Engineer: The target is a curlin associated repeat-containing protein from Rhizobium.

Target sequence: MSTRTLLFSAAFALVSTAAFAGGNVSVTSQSGNGNVSAIGQVGHGNFAGIGQVGKGNYGQSIQTGRDNISATAQFGKNNQSYTTQAGRDNLSATVQFSHGNYSETTQSGKNNTSVTVQH

Starting nanobody: EVQLVESGGGLVQAGGSLGLSCSASGLTYDPIVSGWYRQAPGKQREFVARIRGNGYISYADTVKGRFTISRDNAKNTVYLQMNSLKPEDTAVYYCSSLLYNFLLYWGQGTLVTVSS

The predicted pose of the binder on its target:
Amino acid sequence: MSTRTLLFSAAFALVSTAAFAGGNVSVTSQSGNGNVSAIGQVGHGNFAGIGQVGKGNYGQSIQTGRDNISATAQFGKNNQSYTTQAGRDNLSATVQFSHGNYSETTQSGKNNTSVTVQH
Amino acid sequence: EVQLVESGGGLVQAGGSLGLSCSASGLTYDPIVSGWYRQAPGKQREFVARIRGNGYISYADTVKGRFTISRDNAKNTVYLQMNSLKPEDTAVYYCSSLLYNFLLYWGQGTLVTVSS
């Protein structure tokens, strides 16, 4: 029995108290069928989260540097998201709904902010 | 449902100070990162300051040394203390929070006007 929305929300709530102790943190949550996530982190203090609910979604986050934050939420089918951050203190938040969306975010430097919402 | 509400905006003379607050209401609030952004008339929204869950703080170069971001976890409130205000600081200020559901939430904005 799939309770994708509840499990997704509950799982993320349980992680909400995690402290960043100078290392990198990755959080993934997958609900449904055939979802794929990939996270690569080089450096210190980076946070990458990928949450997928549905079928066939692909999410990828690559971070090089310090204190970069990437968060990706995919709801639906066959959504694709690629996030690359190089530098310091960059923030990327991507949300994809429905199906067949494609997003590619590249940030280089510091203090950049990217927000993507696709329906 | 999480709602962010800014307060504290208003009219202030150049050289003055103003404190902004951003209160979160709704369910449990524990952000990955919270921040302040601003948008002047006719310009793009720009980053001002952000504070992470671990307390790490970043500022835009244009406000460093004049603005201070802080957080009160017991009150689920993020603050922006703005000192030595300039006419160039006139903008609508928005708070934002990225939560562990990986969604970014915005407040409605509060207008800050700095007169010369």
């Amino acid at each position: 029995m799939s309770t994708r929305t509840l499990l997704f929300s509950a799982a993320f709530a349980l992680v909400s108290t995690a402290a960043f102790a100078g290392g990198n943190v990755s959080v993934t949550s997958q609900s449904g069928n055939g979802n794929v996530s990939a996270i690569g982190q080089v450096g210190h203090g980076n946070f990458a989260g990928i949450g997928q609910v549905g079928k066939g979604n692909y999410g990828q986050s690559i971070q090089t540097g310090r204190d970069n934050i990437s968060a990706t939420a995919q709801f639906g089918k066959n959504n694709q998201s690629y996030t690359t951050q190089a530098g310091r203190d960059n923030l990327s938040a991507t949300v994809q709904f429905s199906h067949g969306n494609y997003s590619e975010t590249t940030q280089s430097g510091k203090n950049n902010t990217s927000v993507t919402v696709q329906h | 449902e999480v709602q962010l509400v800014e307060s504290g905006g208003g009219l202030v003379q150049a050289g003055g100070s103003l404190g902004l607050s951003c209160s979160a209401s709704g369910l449990t609030y524990d952000p990955i990162v919270s921040g302040w952004y601003r948008q002047a008339p006719g310009k793009q929204r720009e980053f001002v300051a952000r504070i992470r869950g671990n307390g790490y703080i970043s500022y835009a170069d244009t406000v460093k040394g004049r603005f201070t971001i802080s957080r009160d976890n017991a009150k689920n409130t993020v603050y922006l203390q703005m000192n030595s205000l300039k006419p160039e600081d006139t903008a609508v200020y928005y708070c934002s929070s990225l939560l562990y559901n990986f969604l970014l939430y915005w407040g409605q904005g509060t207008l800050v006007t700095v007169s010369s």

Analyst: Every structure here, and every gain, loss or lack of change in binding, is a computed estimate rather than a measurement.

Engineer: Numbering each chain sequentially, the first mutant combines R50V, R52F and L103F. In the binder's CDR2, R50 hydrogen-bonds to target T113 and the D89 backbone, while R52 pairs with D67, hydrogen-bonds to the G45 and D67 backbones and touches I69. L103 in CDR3 meets target V95. What happens?

Analyst: Predicted binding is greatly reduced, and no reliable bound arrangement emerges. Removing both arginines from an acidic patch is a plausible cause, but the edits cannot be judged separately.

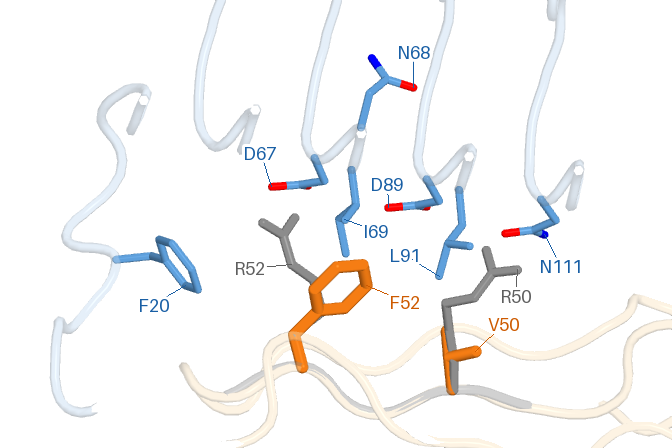
R50V and R52F, overlaid on the earlier pose near target D67, I69 and D89, with old side chains gray, new ones orange and target residues blue. Dashes in these pictures mark polar contacts in a single prediction; the text counts only contacts that most of the models share.

Engineer: What about R52A, Y56F and L104I together? Besides R52 and its salt bridge, this changes Y56 in CDR2, which lies against target D67, and L104 in CDR3, which touches target A93.

Analyst: This mutant is predicted to bind far worse, again without a dependable placement. Both mutants lose R52, which makes it a suspect, though the accompanying edits could contribute.

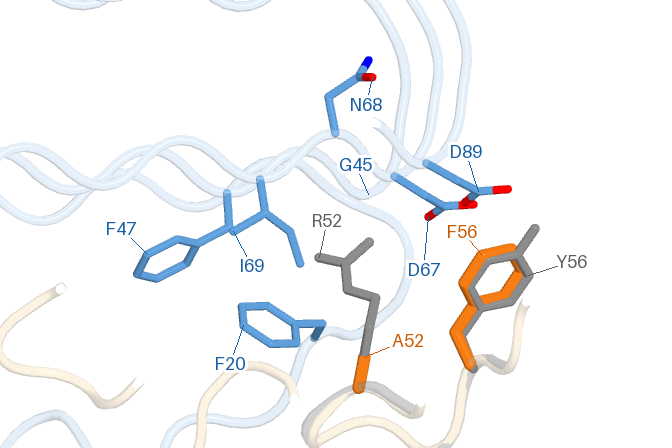
R52A and Y56F, overlaid on the earlier pose near target G45, D67 and I69.

Engineer: And Y59H? This CDR2 tyrosine only grazes target N111.

Analyst: Predicted binding is essentially unchanged. H59 hydrogen-bonds to N111 through its backbone, which needs no particular side chain. The starting design remains the running best.

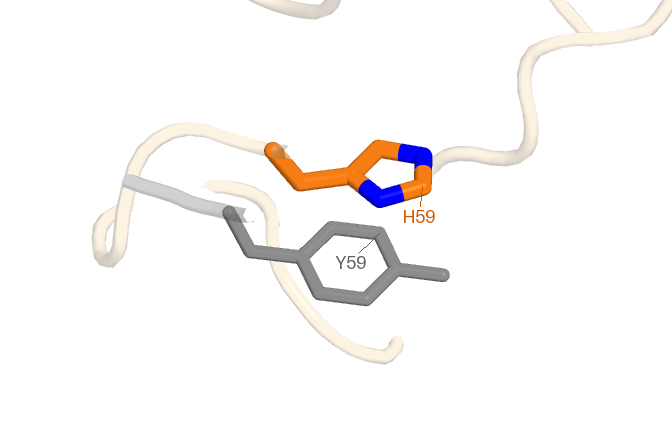
Y59H, with no target residue close enough to be drawn.

Engineer: In CDR1, V33 rests against target I69. How does V33H fare?

Analyst: Predicted affinity is lower. Histidine keeps I69 and also reaches target L91, but a larger, polar ring probably sits poorly between these hydrophobic strand residues. Added contact need not be favorable contact.

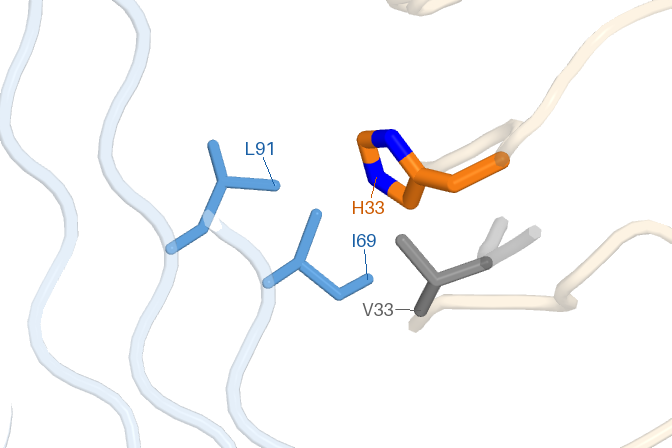
V33H beside target I69 and L91.

Engineer: What does Y56R do to the tyrosine lying against target D67?

Analyst: It is predicted to strengthen binding. Arginine keeps that contact and adds a salt bridge to D67. This seems to outweigh its closeness to the positive target R66, a similar approach of binder K64 to target K110, and binder L104 slipping off A93. Y56R enters the running best.

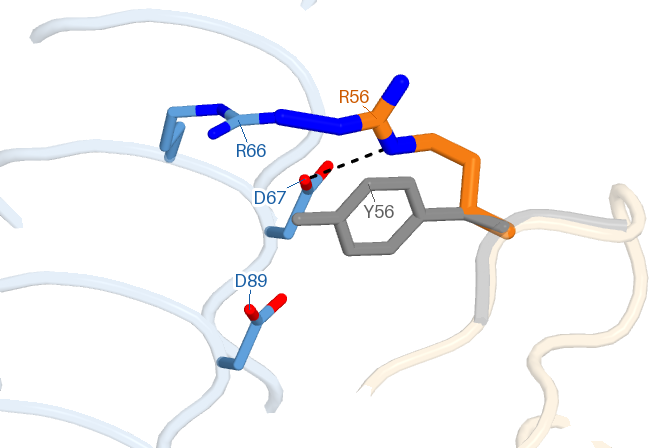
Y56R with target R66, D67 and D89.

Engineer: On that background, V33A changes the valine touching target I69. What is the result?

Analyst: Predicted binding is improved, so V33A is carried forward. Alanine hardly reaches I69, and binder I32 loses its contact there too, while binder S58 gains a hydrogen bond to target D89. Taken with the histidine result, this suggests that a small side chain lets the surrounding interface settle better.

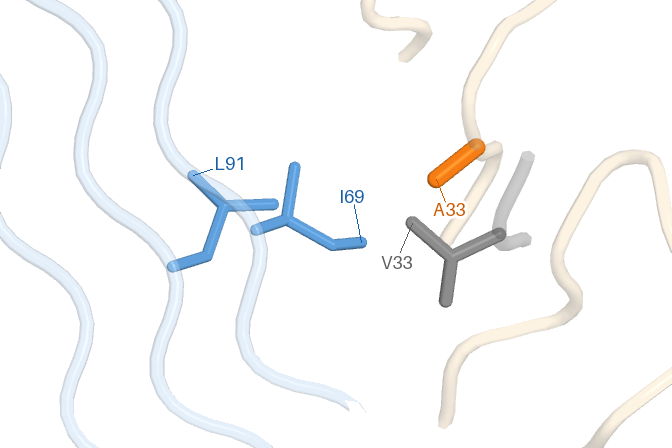
V33A beside target I69 and L91.

Engineer: T28 in CDR1 has no consistent contact with the target. What about T28V?

Analyst: Predicted affinity stays about level, and the edit is not kept. Valine finds no lasting partner either. Elsewhere, binder K64 nears the like-charged target R88 and binder N54 leaves target F20, with no apparent net effect.

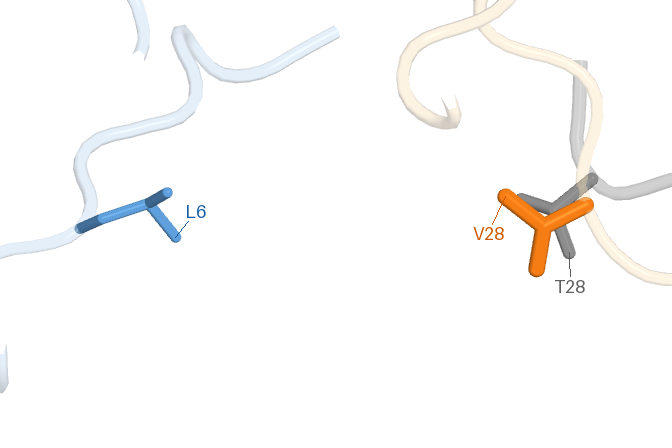
T28V with target L6.

Engineer: The next mutant has Y29A, N54W and L104F. Y29 in CDR1 has no regular partner, N54 in CDR2 touches target F20, and L104 now sits against target A93 and V115.

Analyst: It is predicted to bind better, and all three edits join the running best. W54 lies against target F47, F104 extends the leucine's contacts to target L91, and A29 stays uninvolved. Broader aromatic coverage of the hydrophobic strands is a reasonable explanation, but no single edit can take the credit.

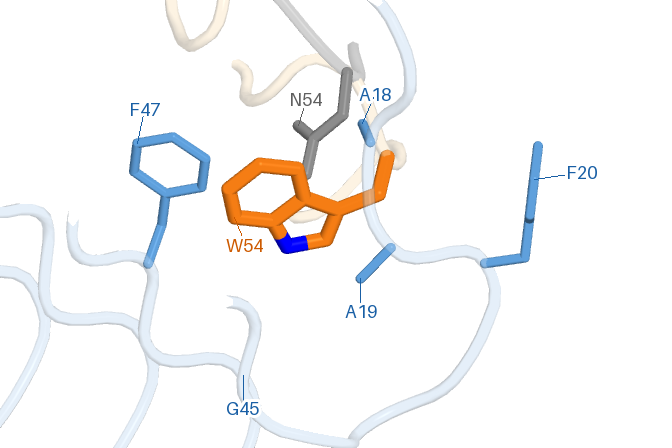
N54W with target A18, A19, F20, G45 and F47.

Engineer: F104 now covers target L91, A93 and V115. How does F104E compare?

Analyst: Predicted binding is weaker. Glutamate retains only V115. It likely gives up useful hydrophobic coverage while bringing a charge to a patch that offers it no partner.

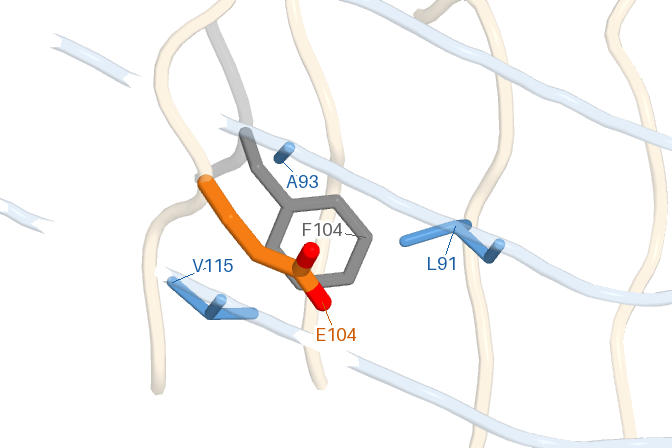
F104E facing target L91, A93 and V115.

Engineer: And L98Q, at the CDR3 leucine that contacts target A71?

Analyst: Predicted affinity is much lower. Glutamine still touches A71, so the contacts alone don't explain the drop. One possibility is that its amide gives up water on entering a nonpolar spot and finds no hydrogen bonds in return.

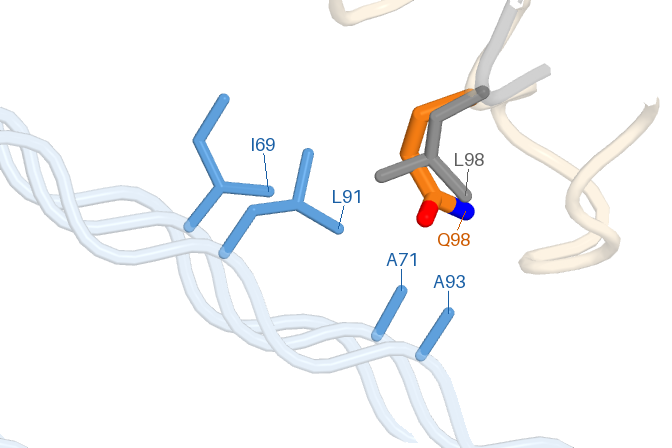
L98Q among target I69, A71, L91 and A93.

Engineer: In the running best, R52 hydrogen-bonds to the target's D67 backbone, lies along D67 and I69, and forms its salt bridge with D89. What does R52H give?

Analyst: The edit is predicted to weaken binding. Histidine still touches D67 and I69, but the hydrogen bond and salt bridge are gone. Being shorter and mostly neutral, it probably cannot serve these acidic loops as arginine does. That fits the earlier mutants lacking R52.

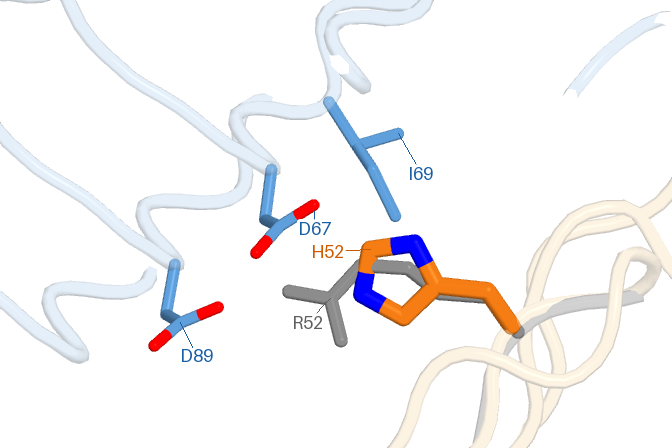
R52H with target D67, I69 and D89.

Engineer: Back in CDR1, T28 still has no stable partner on the target. What about T28G?

Analyst: There is no appreciable change in predicted binding. Glycine makes no steady contact, and with valine also neutral, this side chain appears to matter little. Threonine stays.

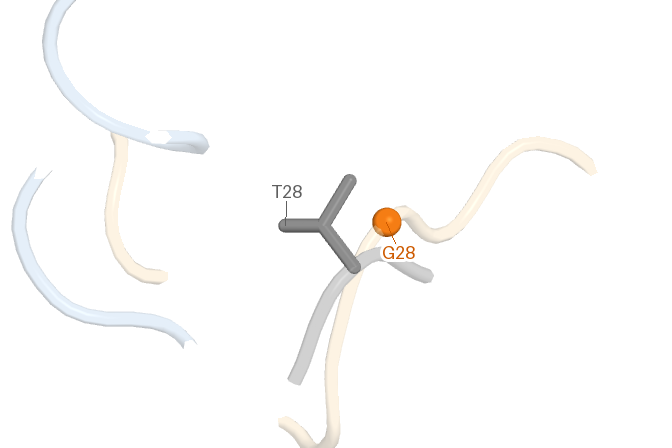
T28G, with no target residue near enough to show.

Engineer: Nearby D30 also lacks a persistent target contact. How does D30P do?

Analyst: The mutant is predicted to bind about as well as the running best, and is not adopted. Proline doesn't engage the target either, and the loop seems to tolerate both the lost charge and the stiffer backbone.

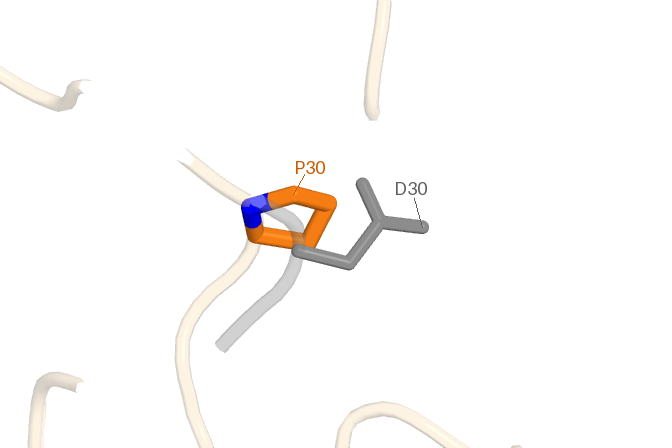
D30P, with no target residue within drawing range.

Engineer: R50 now hydrogen-bonds to target T113 and the D89 backbone, and leans on L91. What happens with R50K?

Analyst: Predicted binding is effectively unchanged, so arginine stays. Lysine keeps the backbone hydrogen bond and rests against D89, though it loses T113 and L91. A long, positive hydrogen-bond donor near D89 may be enough.

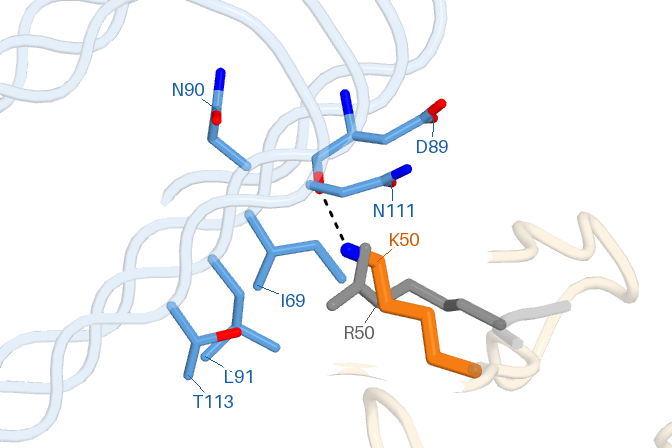
R50K with target D89, L91, N111 and T113.

Engineer: And R50E, replacing that same arginine between target D89, L91 and T113?

Analyst: Here predicted binding is reduced. Glutamate loses the hydrogen bonds and only brushes L91, and binder S58 loses its bond to D89. Binder R56 picks up a salt bridge with D89 and binder L98 reaches L91, without making up the difference. Since lysine is tolerated, the likely problem is a negative group that cannot donate hydrogen bonds sitting near an aspartate.

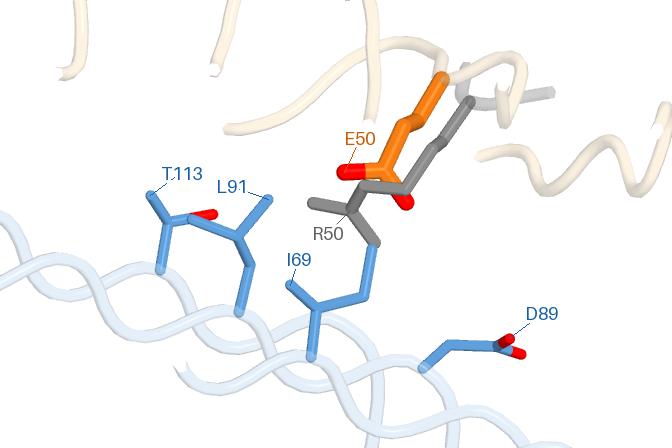
R50E with target I69, D89, L91 and T113.

Engineer: Y100 in CDR3 lies against target S16 and F47. What does Y100A do?

Analyst: Predicted affinity is about the same. Alanine gives up those contacts and just skims target F12, so the ring apparently contributes little on balance, perhaps because binder I32, W54 and F102 also meet target F47. The edit is not kept.

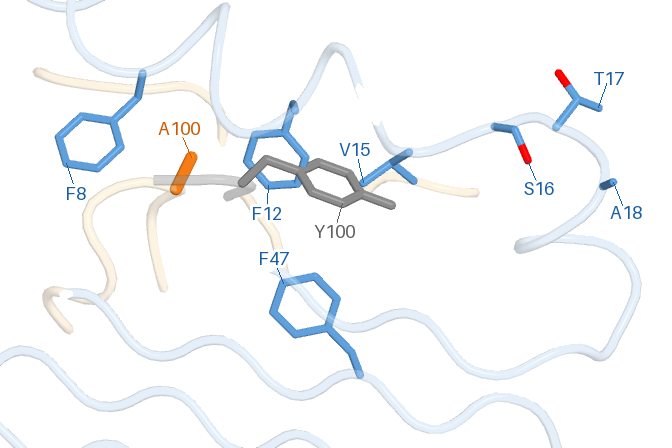
Y100A with target F8, F12, S16 and F47.

Engineer: Which design comes out best overall?

Analyst: The one carrying Y29A, V33A, N54W, Y56R and L104F. It is predicted to bind far better than the start, with moderate confidence in the modelled interface.

Final sequence: EVQLVESGGGLVQAGGSLGLSCSASGLTADPIASGWYRQAPGKQREFVARIRGWGRISYADTVKGRFTISRDNAKNTVYLQMNSLKPEDTAVYYCSSLLYNFLFYWGQGTLVTVSS

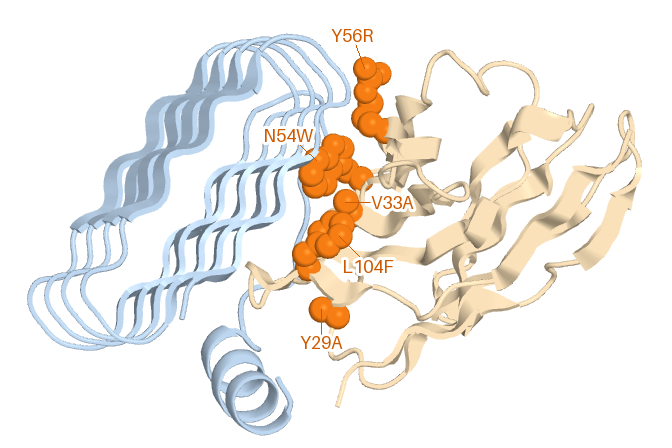
The whole final complex, with the target pale blue, the binder pale orange and side chains that differ from the start as orange spheres.

Engineer: So what does this target want from a binder?

Analyst: The predictions favor positive side chains at its acidic loops and nonpolar ones across its strands. Around target D67 and D89, that means arginine at binder positions 52 and 56, and arginine or lysine at 50. Binder S58, Y37 and D61 add polar links to target D89, T113 and K110 respectively, though none is edited here.

On the strands, the predictions favor leucine over glutamine at binder 98, against target A71, and phenylalanine over glutamate at 104, across L91, A93 and V115. Binder 33, beside target I69, does best when small. Binder F102 spans the target's helical F8 and F12 and the strand surface around F47 and A71, with W54 also on F47 and L103 on V95, but their individual contributions are not isolated. Binder positions 28, 30, 59 and 100 tolerate the substitutions tried.

The predictions argue against removing R52, placing an acid at 50 or 104, putting a polar side chain at 98, or filling 33 with a bulky polar ring.